# Mutating a nanobody against a cupin domain-containing protein

The target was a cupin domain-containing protein from Candidatus Kryptonia.

Target sequence: MKLTRWDKSYKPDVEELKNILRSEGMTPYIWMDEPGTYYGNHSHAFDEVRWVVSGKMRYGVNNEEFVLGPGDRLDLPAGTIHWARVEGDEPVVYLCASK

Starting nanobody, numbered sequentially along the chain: QVQLQESGGGLVQPGGSLRLSCTASESIFKRSNMGWYRQISGKERELVARILHGAPIPDYSDSVKGRFTITRDNTKNTVYLQMNSLKRGDTAVYYCNAMYKIGGEPYEIWGQGTQVTVSS

Folding the sequences together gives this model.
């Protein structure tokens, strides 16, 4: 897996992030999850990317936990078992893509 | 079986307006990003506008931004596309789309399409 933290002084712009994912050969879509949303341990048959625009999402991967905030990107190889939960009391908005 | 019911297409002059409607079942509507795609003759189907489930956050293609407005009415399980300042290049079949997730996997449902023709 690869975790890339946002290192810019400005807030992530959803159109900029979409363009980056498209340049990598992906077709992103936007999604929103409400507080309390939980995706239990699962995996996908494809590589996936999740890129947070606003709010926070907590991930568990290989006995590690970390929180994605605005601009943080997670790349998960196919077959990687993970869980995800909305962090805090605000919705999370993020880009989803796969290859 | 009809899962998405579209209406509102037709013939209009350049500069005119149309409003498209798409109604879904409550179970599909409340869990789905609802939206509109179009297919211009001889081209691939392209996104026009969509609106997130759970929030009135719209997403527009650059070609329609400022002219089209997508809204959702959760009490009627209906999404609307208000199309203003129509141009001849907007002539296409417009398809309603619902995208939802099961177990983190996206699934899509498509309407039958409605023709919009912009011509004098």
């Amino acid at each position: 897996m690869k975790l890339t933290r946002w290192d810019k002084s400005y807030k992530p712009d959803v159109e900029e992030l979409k363009n980056i994912l498209r340049s990598e050969g992906m077709t992103p879509y936007i999604w929103m999850d409400e507080p309390g949303t939980y995706y239990g341990n699962h995996s996908h048959a494809f590589d996936e990317v999740r890129w947070v625009v606003s709010g926070k999402m907590r991930y568990g991967v290989n006995n590690e936990e970390f929180v994605l905030g605005p601009g943080d990107r997670l790349d998960l190889p196919a077959g990687t078992i993970h869980w995800a939960r909305v962090e805090g009391d605000e919705p999370v908005v993020y880009l989803c893509a796969s290859k | 079986q009809v899962q998405l019911q579209e209406s509102g297409g037709g013939l209009v002059q350049p500069g005119g307006s149309l409003r498209l409607s798409c109604t879904a079942s409550e179970s599909i509507f409340k869990r789905s990003n609802m939206g509109w795609y179009r297919q211009i003759s001889g081209k691939e189907r392209e996104l026009v506008a969509r609106i997130l489930h759970g929030a009135p956050i719209p997403d527009y293609s650059d070609s329609v931004k400022g002219r089209f407005t997508i809204t959702r009415d959760n009490t009627k399980n209906t999404v609307y596309l208000q199309m203003n300042s129509l141009k001849r290049g907007d002539t296409a079949v417009y398809y309603c789309n619902a995208m939802y997730k099961i177990g983190g996997e996206p699934y899509e449902i498509w309407g039958q399409g409605t023709q919009v023709t912009v011509s004098s």

All structures, and all judgments of whether a mutation strengthened, weakened or preserved binding, were computed rather than measured.

## Step 1: N33F

N33F, in CDR1, greatly reduced predicted binding relative to the starting design, the first incumbent. The asparagine had hydrogen-bonded to the backbone of target I30 and rested against target W31, both in a strand. With phenylalanine, no reliable complex was obtained. Its ring cannot replace the amide's hydrogen bond and was probably too bulky for the site.

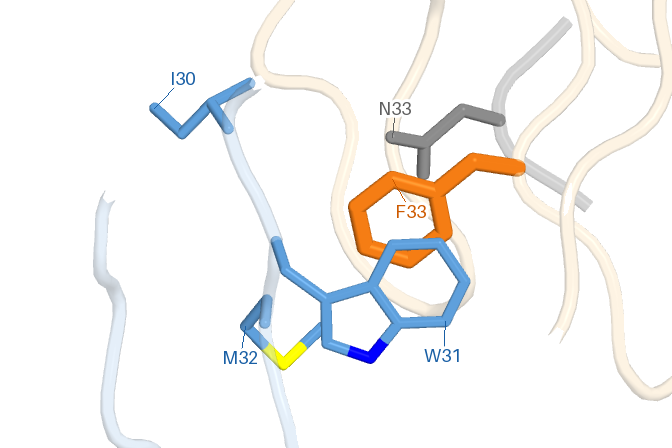
N33F beside target I30, W31 and M32, with the old side chain in gray, the new one in orange and target residues in blue. Throughout, dashed lines are the polar contacts of just the one model drawn; only those that persist from model to model count as bonds in the text.

## Step 2: G54P

Predicted binding was essentially unchanged by G54P in CDR2. Glycine had only grazed target M32, whereas proline lay against M32 and E34. Binder A55 and D59 also gained packing, but binder N33 and H53 lost their hydrogen bonds to the target backbone. Gains and losses may have cancelled, and glycine was retained.

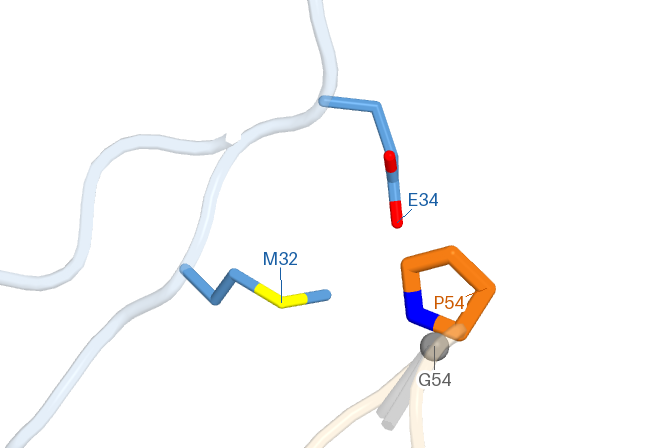
G54P with target M32 and E34.

## Step 3: N33M and M99I

The variant carrying N33M and M99I underperformed in silico and could not be placed with confidence. Methionine removed the hydrogen-bonding amide at binder position 33, while isoleucine introduced a β-branch in CDR3, where M99 had lain against target Y29 and W31. Either mutation could have been responsible.

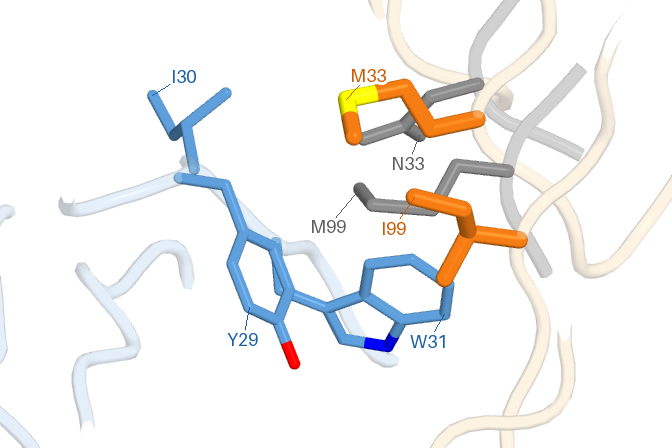
N33M and M99I with target Y29, I30 and W31.

## Step 4: L52I, D59F and K101L

Together, L52I, D59F and K101L gave a much poorer predicted binder with no dependable pose. In CDR2, L52 had contacted target I30 and M32, and D59 had formed a salt bridge with K18 in a target helix. In CDR3, K101 had lain against target Y29 and W31. Losing the salt bridge was one plausible cause, although the mutations could not be separated.

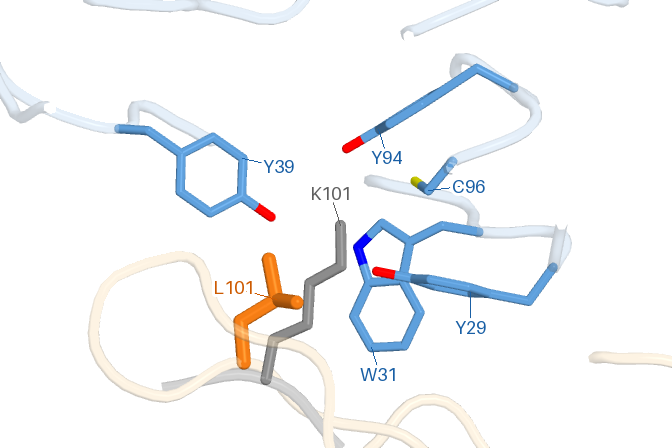
K101L with target Y29, W31, Y39, Y94 and C96.

## Step 5: M99L and E105H

With M99L and E105H in CDR3, predicted binding improved, and the variant became the incumbent. Leucine kept the contact with target Y29; that with W31 was absent here but appeared in later models. Histidine packed against H44 in a target loop, where glutamate had made a hydrogen bond. Ring-to-ring contact may have suited this loop, but the gain belonged to the pair.

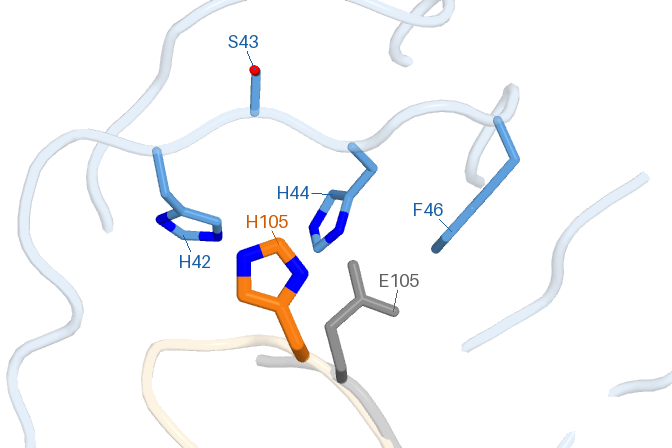
E105H with target H42, S43, H44 and F46.

## Step 6: I28L and Y100F

Adding I28L in CDR1 and Y100F in CDR3 produced a better predicted binder, and both were carried forward. Binder position 28 had no persistent target contact before or after, and position 100 only brushed target W31 with either ring. The contacts did not explain the improvement.

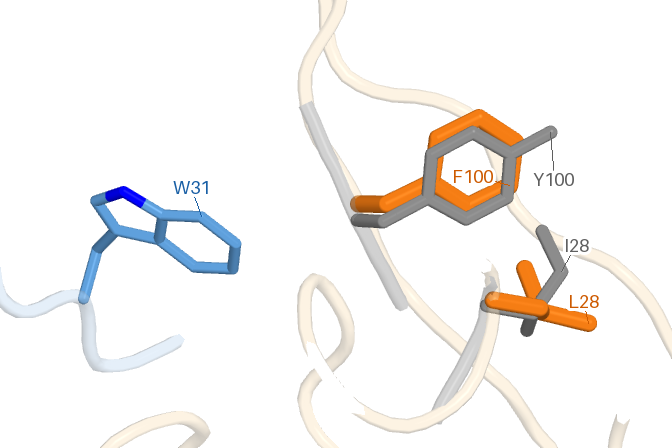
Y100F and I28L with target W31.

## Step 7: R31N and L99S

Predicted binding fell sharply with R31N and L99S, and the pose became uncertain. Binder R31, in CDR1, had made only glancing contact with target W31, whereas L99 had covered both Y29 and W31. A small, polar serine would cover these aromatic rings poorly, making L99S the likelier, though unproven, cause.

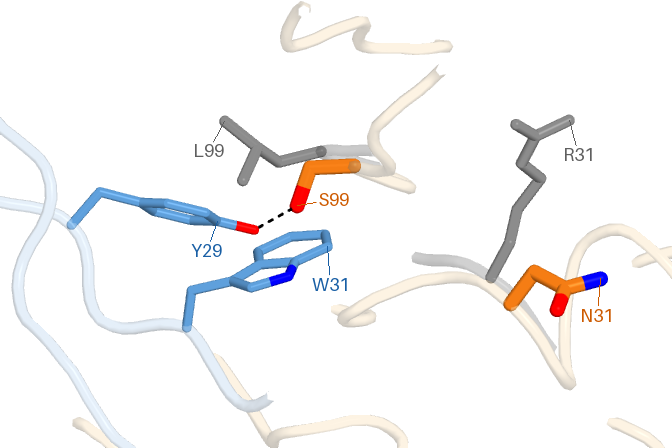
L99S and R31N with target Y29 and W31.

## Step 8: L99Y, F100Y and K101F

The combination of L99Y, F100Y and K101F underperformed badly in silico, yielding no credible complex. Binder L99 and K101 had shared the surface of target Y29 and W31, and K101 had also hydrogen-bonded to target Y94. Rigid rings may have crowded this already aromatic patch. F100Y additionally reversed part of step 6.

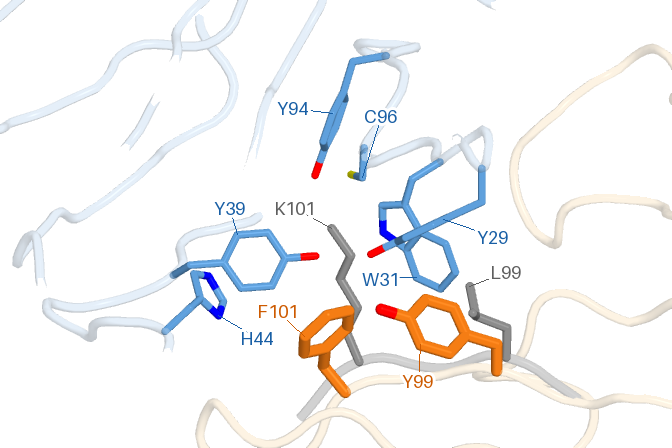
K101F and L99Y, with the variant laid onto the earlier design's pose, beside target Y29, W31, Y39, H44, Y94 and C96.

## Step 9: R50K and A55P

R50K and A55P, both in CDR2, reduced predicted binding. Binder R50 had hydrogen-bonded to the backbone of target P28 and leaned on Y29; lysine kept the charge but made no lasting contact. Proline reached target M32, which alanine had not steadily touched. Either the lost arginine contacts or proline's constraint on the loop may have outweighed that gain.

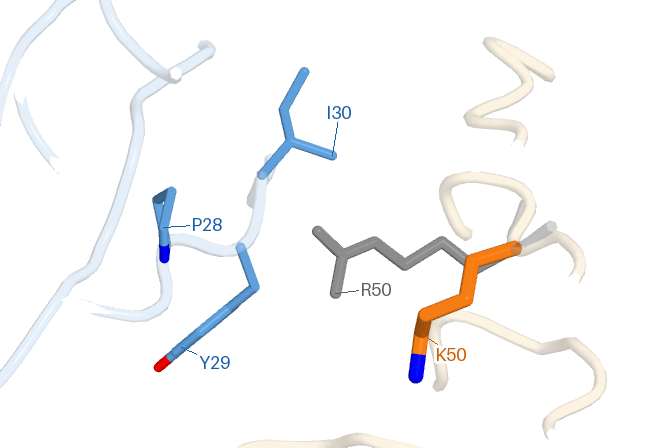
R50K with target P28, Y29 and I30.

## Step 10: K101P and P106L

A far poorer predicted binder, lacking a well-defined pose, resulted from K101P and P106L. Proline could not reproduce the lysine's reach across target Y29 and W31 to Y94, and binder P106 had been in contact with target F46. Adding one proline while removing another may also have reshaped CDR3.

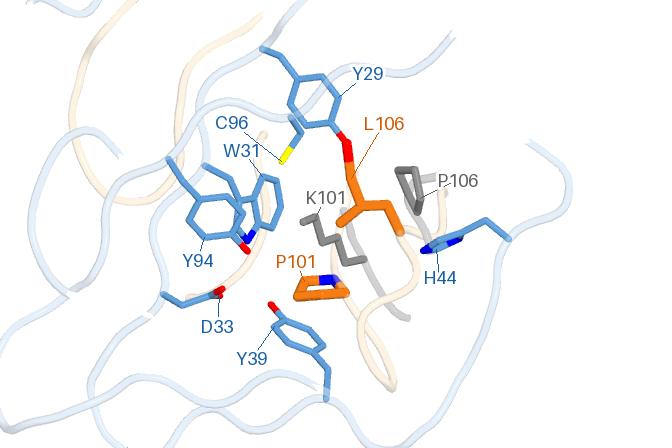
K101P and P106L with target Y29, W31, D33, Y39, H44, Y94 and C96.

## Step 11: L52V

L52V outperformed the incumbent in silico and replaced it. Leucine had touched target I30, W31 and M32. The shorter valine retained I30, and binder D59 gained contact with that residue too. A compact hydrophobic side chain perhaps let CDR2 settle more comfortably against the strand. As a lone mutation, L52V could be credited with the gain.

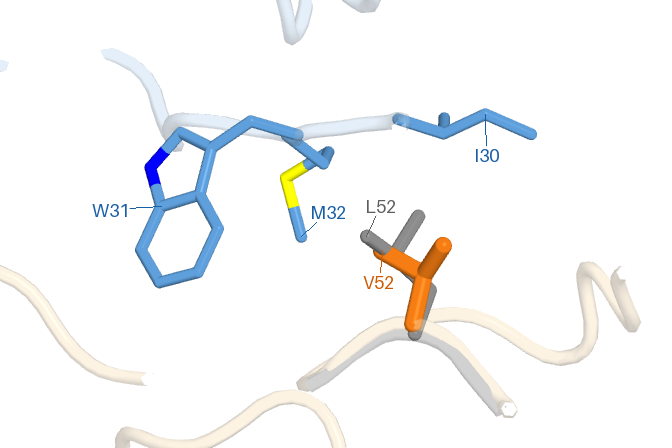
L52V with target I30, W31 and M32.

## Step 12: N33F

Tested on the current incumbent, N33F again caused a large drop in predicted binding. The asparagine had still been bonded to the backbone of target I30 and packed against W31, and its replacement left no trustworthy pose. The intervening mutations had evidently not eased the preference for a small polar residue here.

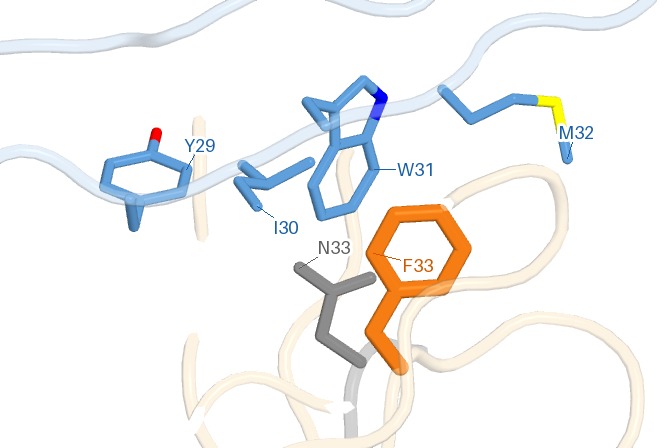
N33F with target Y29, I30, W31 and M32.

## Step 13: N33V, F100W and K101V

Predicted binding was severely reduced by N33V, F100W and K101V, with no convincing placement on the target. The valines lacked the groups that had bonded to the target's I30 backbone and Y94, and tryptophan enlarged a residue that had scarcely met target W31. Valine's small size hinted that bulk was not the only problem at binder position 33, but the accompanying mutations left this unresolved.

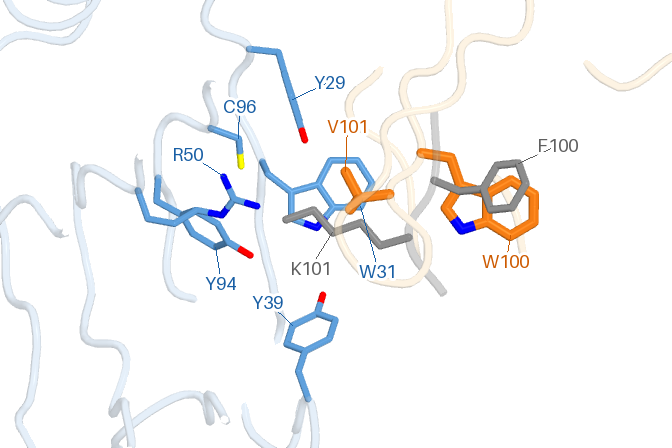
K101V and F100W with target Y29, W31, Y39, R50, Y94 and C96.

## Step 14: H53K and K101M

H53K and K101M left predicted binding about the same and were not adopted. Like the histidine, K53 packed against target W31 and hydrogen-bonded to the M32 backbone. Methionine lost the bond to target Y94 but removed a positive charge near target R50, and it contacted Y29, W31 and Y39. Binder V52 also regained target M32. A long, unbranched chain thus seemed to matter more at position 101 than charge.

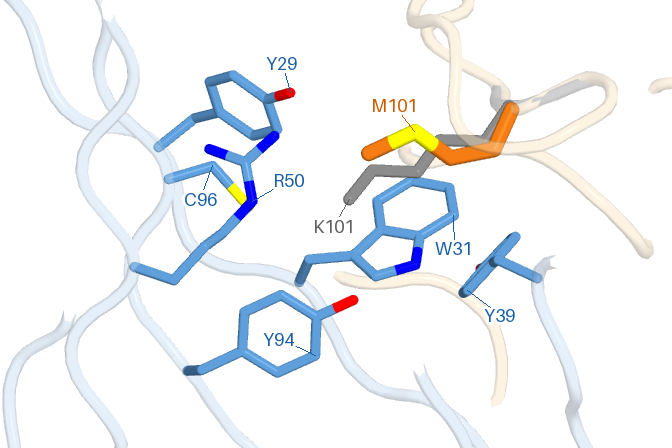
K101M with target Y29, W31, Y39, R50, Y94 and C96.

## Step 15: D59R and G104M

The D59R and G104M variant was a much poorer predicted binder whose pose could not be established. Binder D59 had paired with target K18 and touched I30, despite lying near the like-charged E15. Arginine might have complemented E15 but would repel K18. Methionine added bulk where CDR3's G104 had skimmed target Y39, H42, H44 and R50, so crowding was also possible.

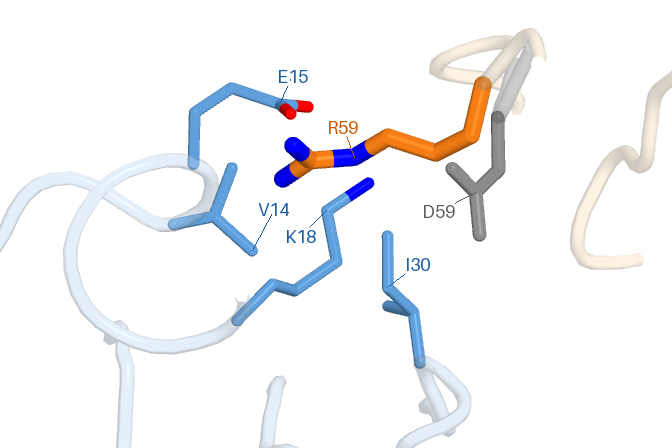
D59R, with the variant laid onto the earlier design's pose, beside target V14, E15, K18 and I30.

## Step 16: H53K, I102V and P106A

Combining H53K, I102V and P106A improved predicted binding, and all three entered the incumbent. K53 preserved the packing on target W31 and the bond to the M32 backbone. Binder position 102 remained without steady contact, and position 106 stayed at the fringe of target Y29. These unchanged contacts offered no explanation, and no mutation could be singled out.

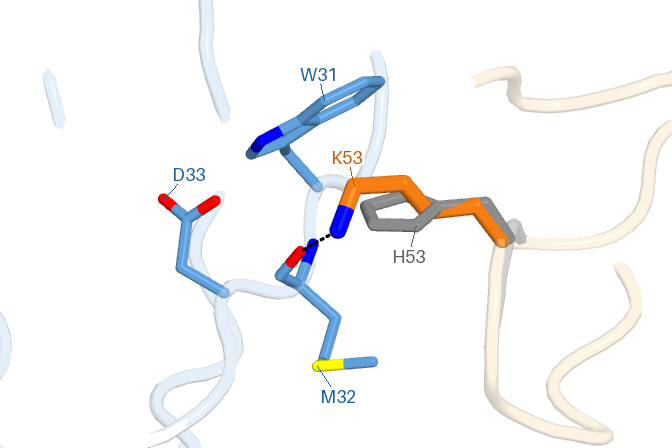
H53K with target W31, M32 and D33.

## Step 17: D59A and K101Y

With D59A and K101Y, the design underperformed markedly in silico and adopted a different pose. Neither new residue held a stable target contact. The salt bridge to target K18 disappeared, as did the lysine's contacts with target Y29, W31, Y39 and Y94. Removing anchors from both CDR2 and CDR3 probably allowed the shift.

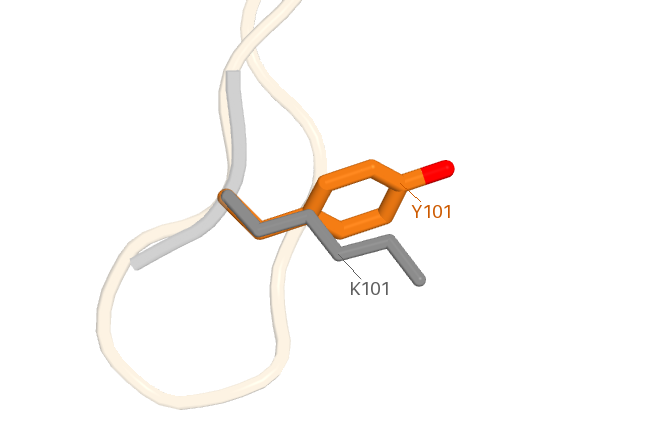
K101Y, with the old binder laid onto the new pose and no target residue close enough to be drawn.

## Step 18: R50S and A106V

R50S and A106V made no appreciable difference to predicted binding, so the incumbent stood. Serine gave up the arginine's packing on target Y29, valine remained as peripheral as alanine, and binder D59 gained packing against target K18. Binder R50, by now without its bond to target P28, appeared dispensable in this background, which cautioned against blaming R50K alone in step 9.

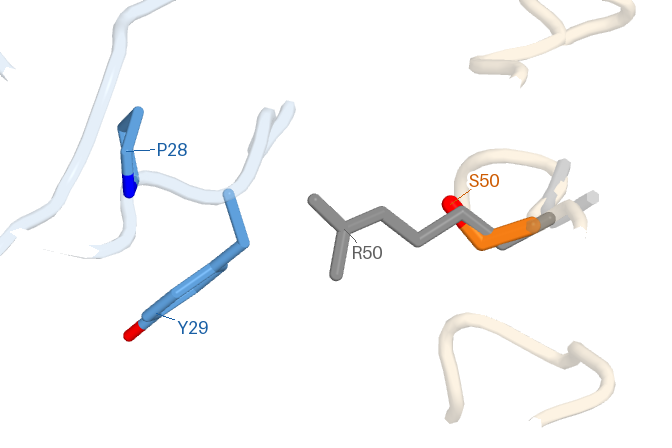
R50S with target P28 and Y29.

## Step 19: A55I

Predicted binding held level with A55I, which was not kept. Alanine had lightly touched target M32, while isoleucine packed against both M32 and V93. As in step 2, additional nonpolar contact from this part of CDR2 brought no clear benefit.

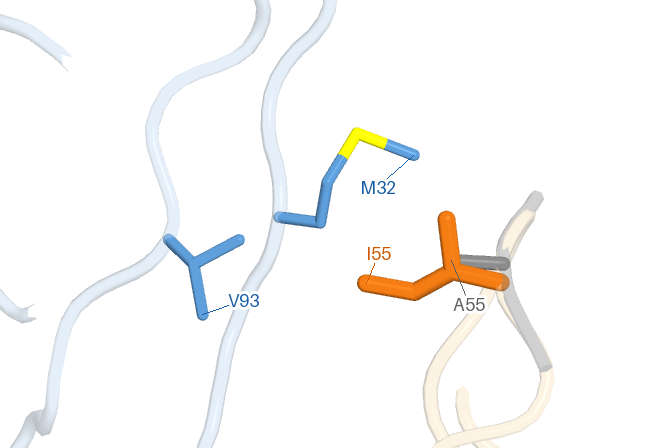
A55I with target M32 and V93.

## The final design and the target's preferences

The best design, from step 16, carried I28L, L52V, H53K, M99L, Y100F, I102V, E105H and P106A. It far outperformed the starting nanobody in silico, with a confidently modelled interface.

Final sequence: QVQLQESGGGLVQPGGSLRLSCTASESLFKRSNMGWYRQISGKERELVARIVKGAPIPDYSDSVKGRFTITRDNTKNTVYLQMNSLKRGDTAVYYCNALFKVGGHAYEIWGQGTQVTVSS

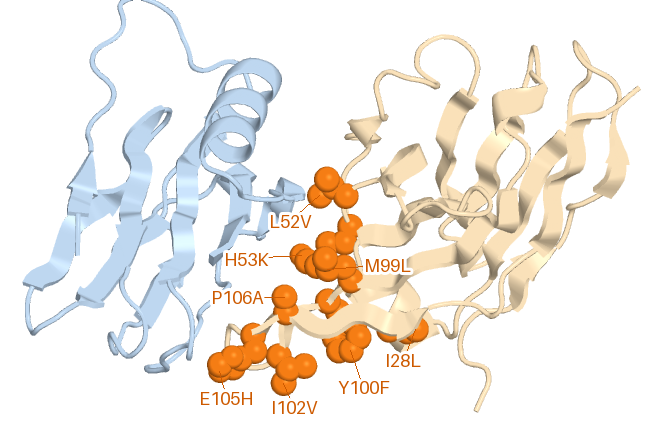
The final complex, with the target in pale blue, the binder in pale orange and side chains differing from the start as orange spheres.

The predictions favored a binder that engaged the target strand from Y29 to M32 through both backbone hydrogen bonds and packing. At binder position 33 they favored asparagine, bonded to the target's I30 backbone; every hydrophobic replacement accompanied a loss, although only phenylalanine was tested alone. Position 53 accepted histidine or lysine against target W31 and M32, and position 52 did better with valine than leucine beside target I30.

Over target Y29 and W31, the preferred binder residues were leucine or methionine at 99 and a long, flexible chain at 101, either lysine or, apparently, methionine. On the flanks, the favored designs kept binder D59 opposite target K18, H105 against target H44 and I57 against target V93.

The predictions argued against phenylalanine at binder position 33. More tentatively, because these mutations came in combinations, they disfavored serine, isoleucine or tyrosine at 99, aromatic, branched or proline residues at 101, bulk at 104 and removal of the acid at 59. Extra packing from positions 54 and 55 offered no predicted advantage.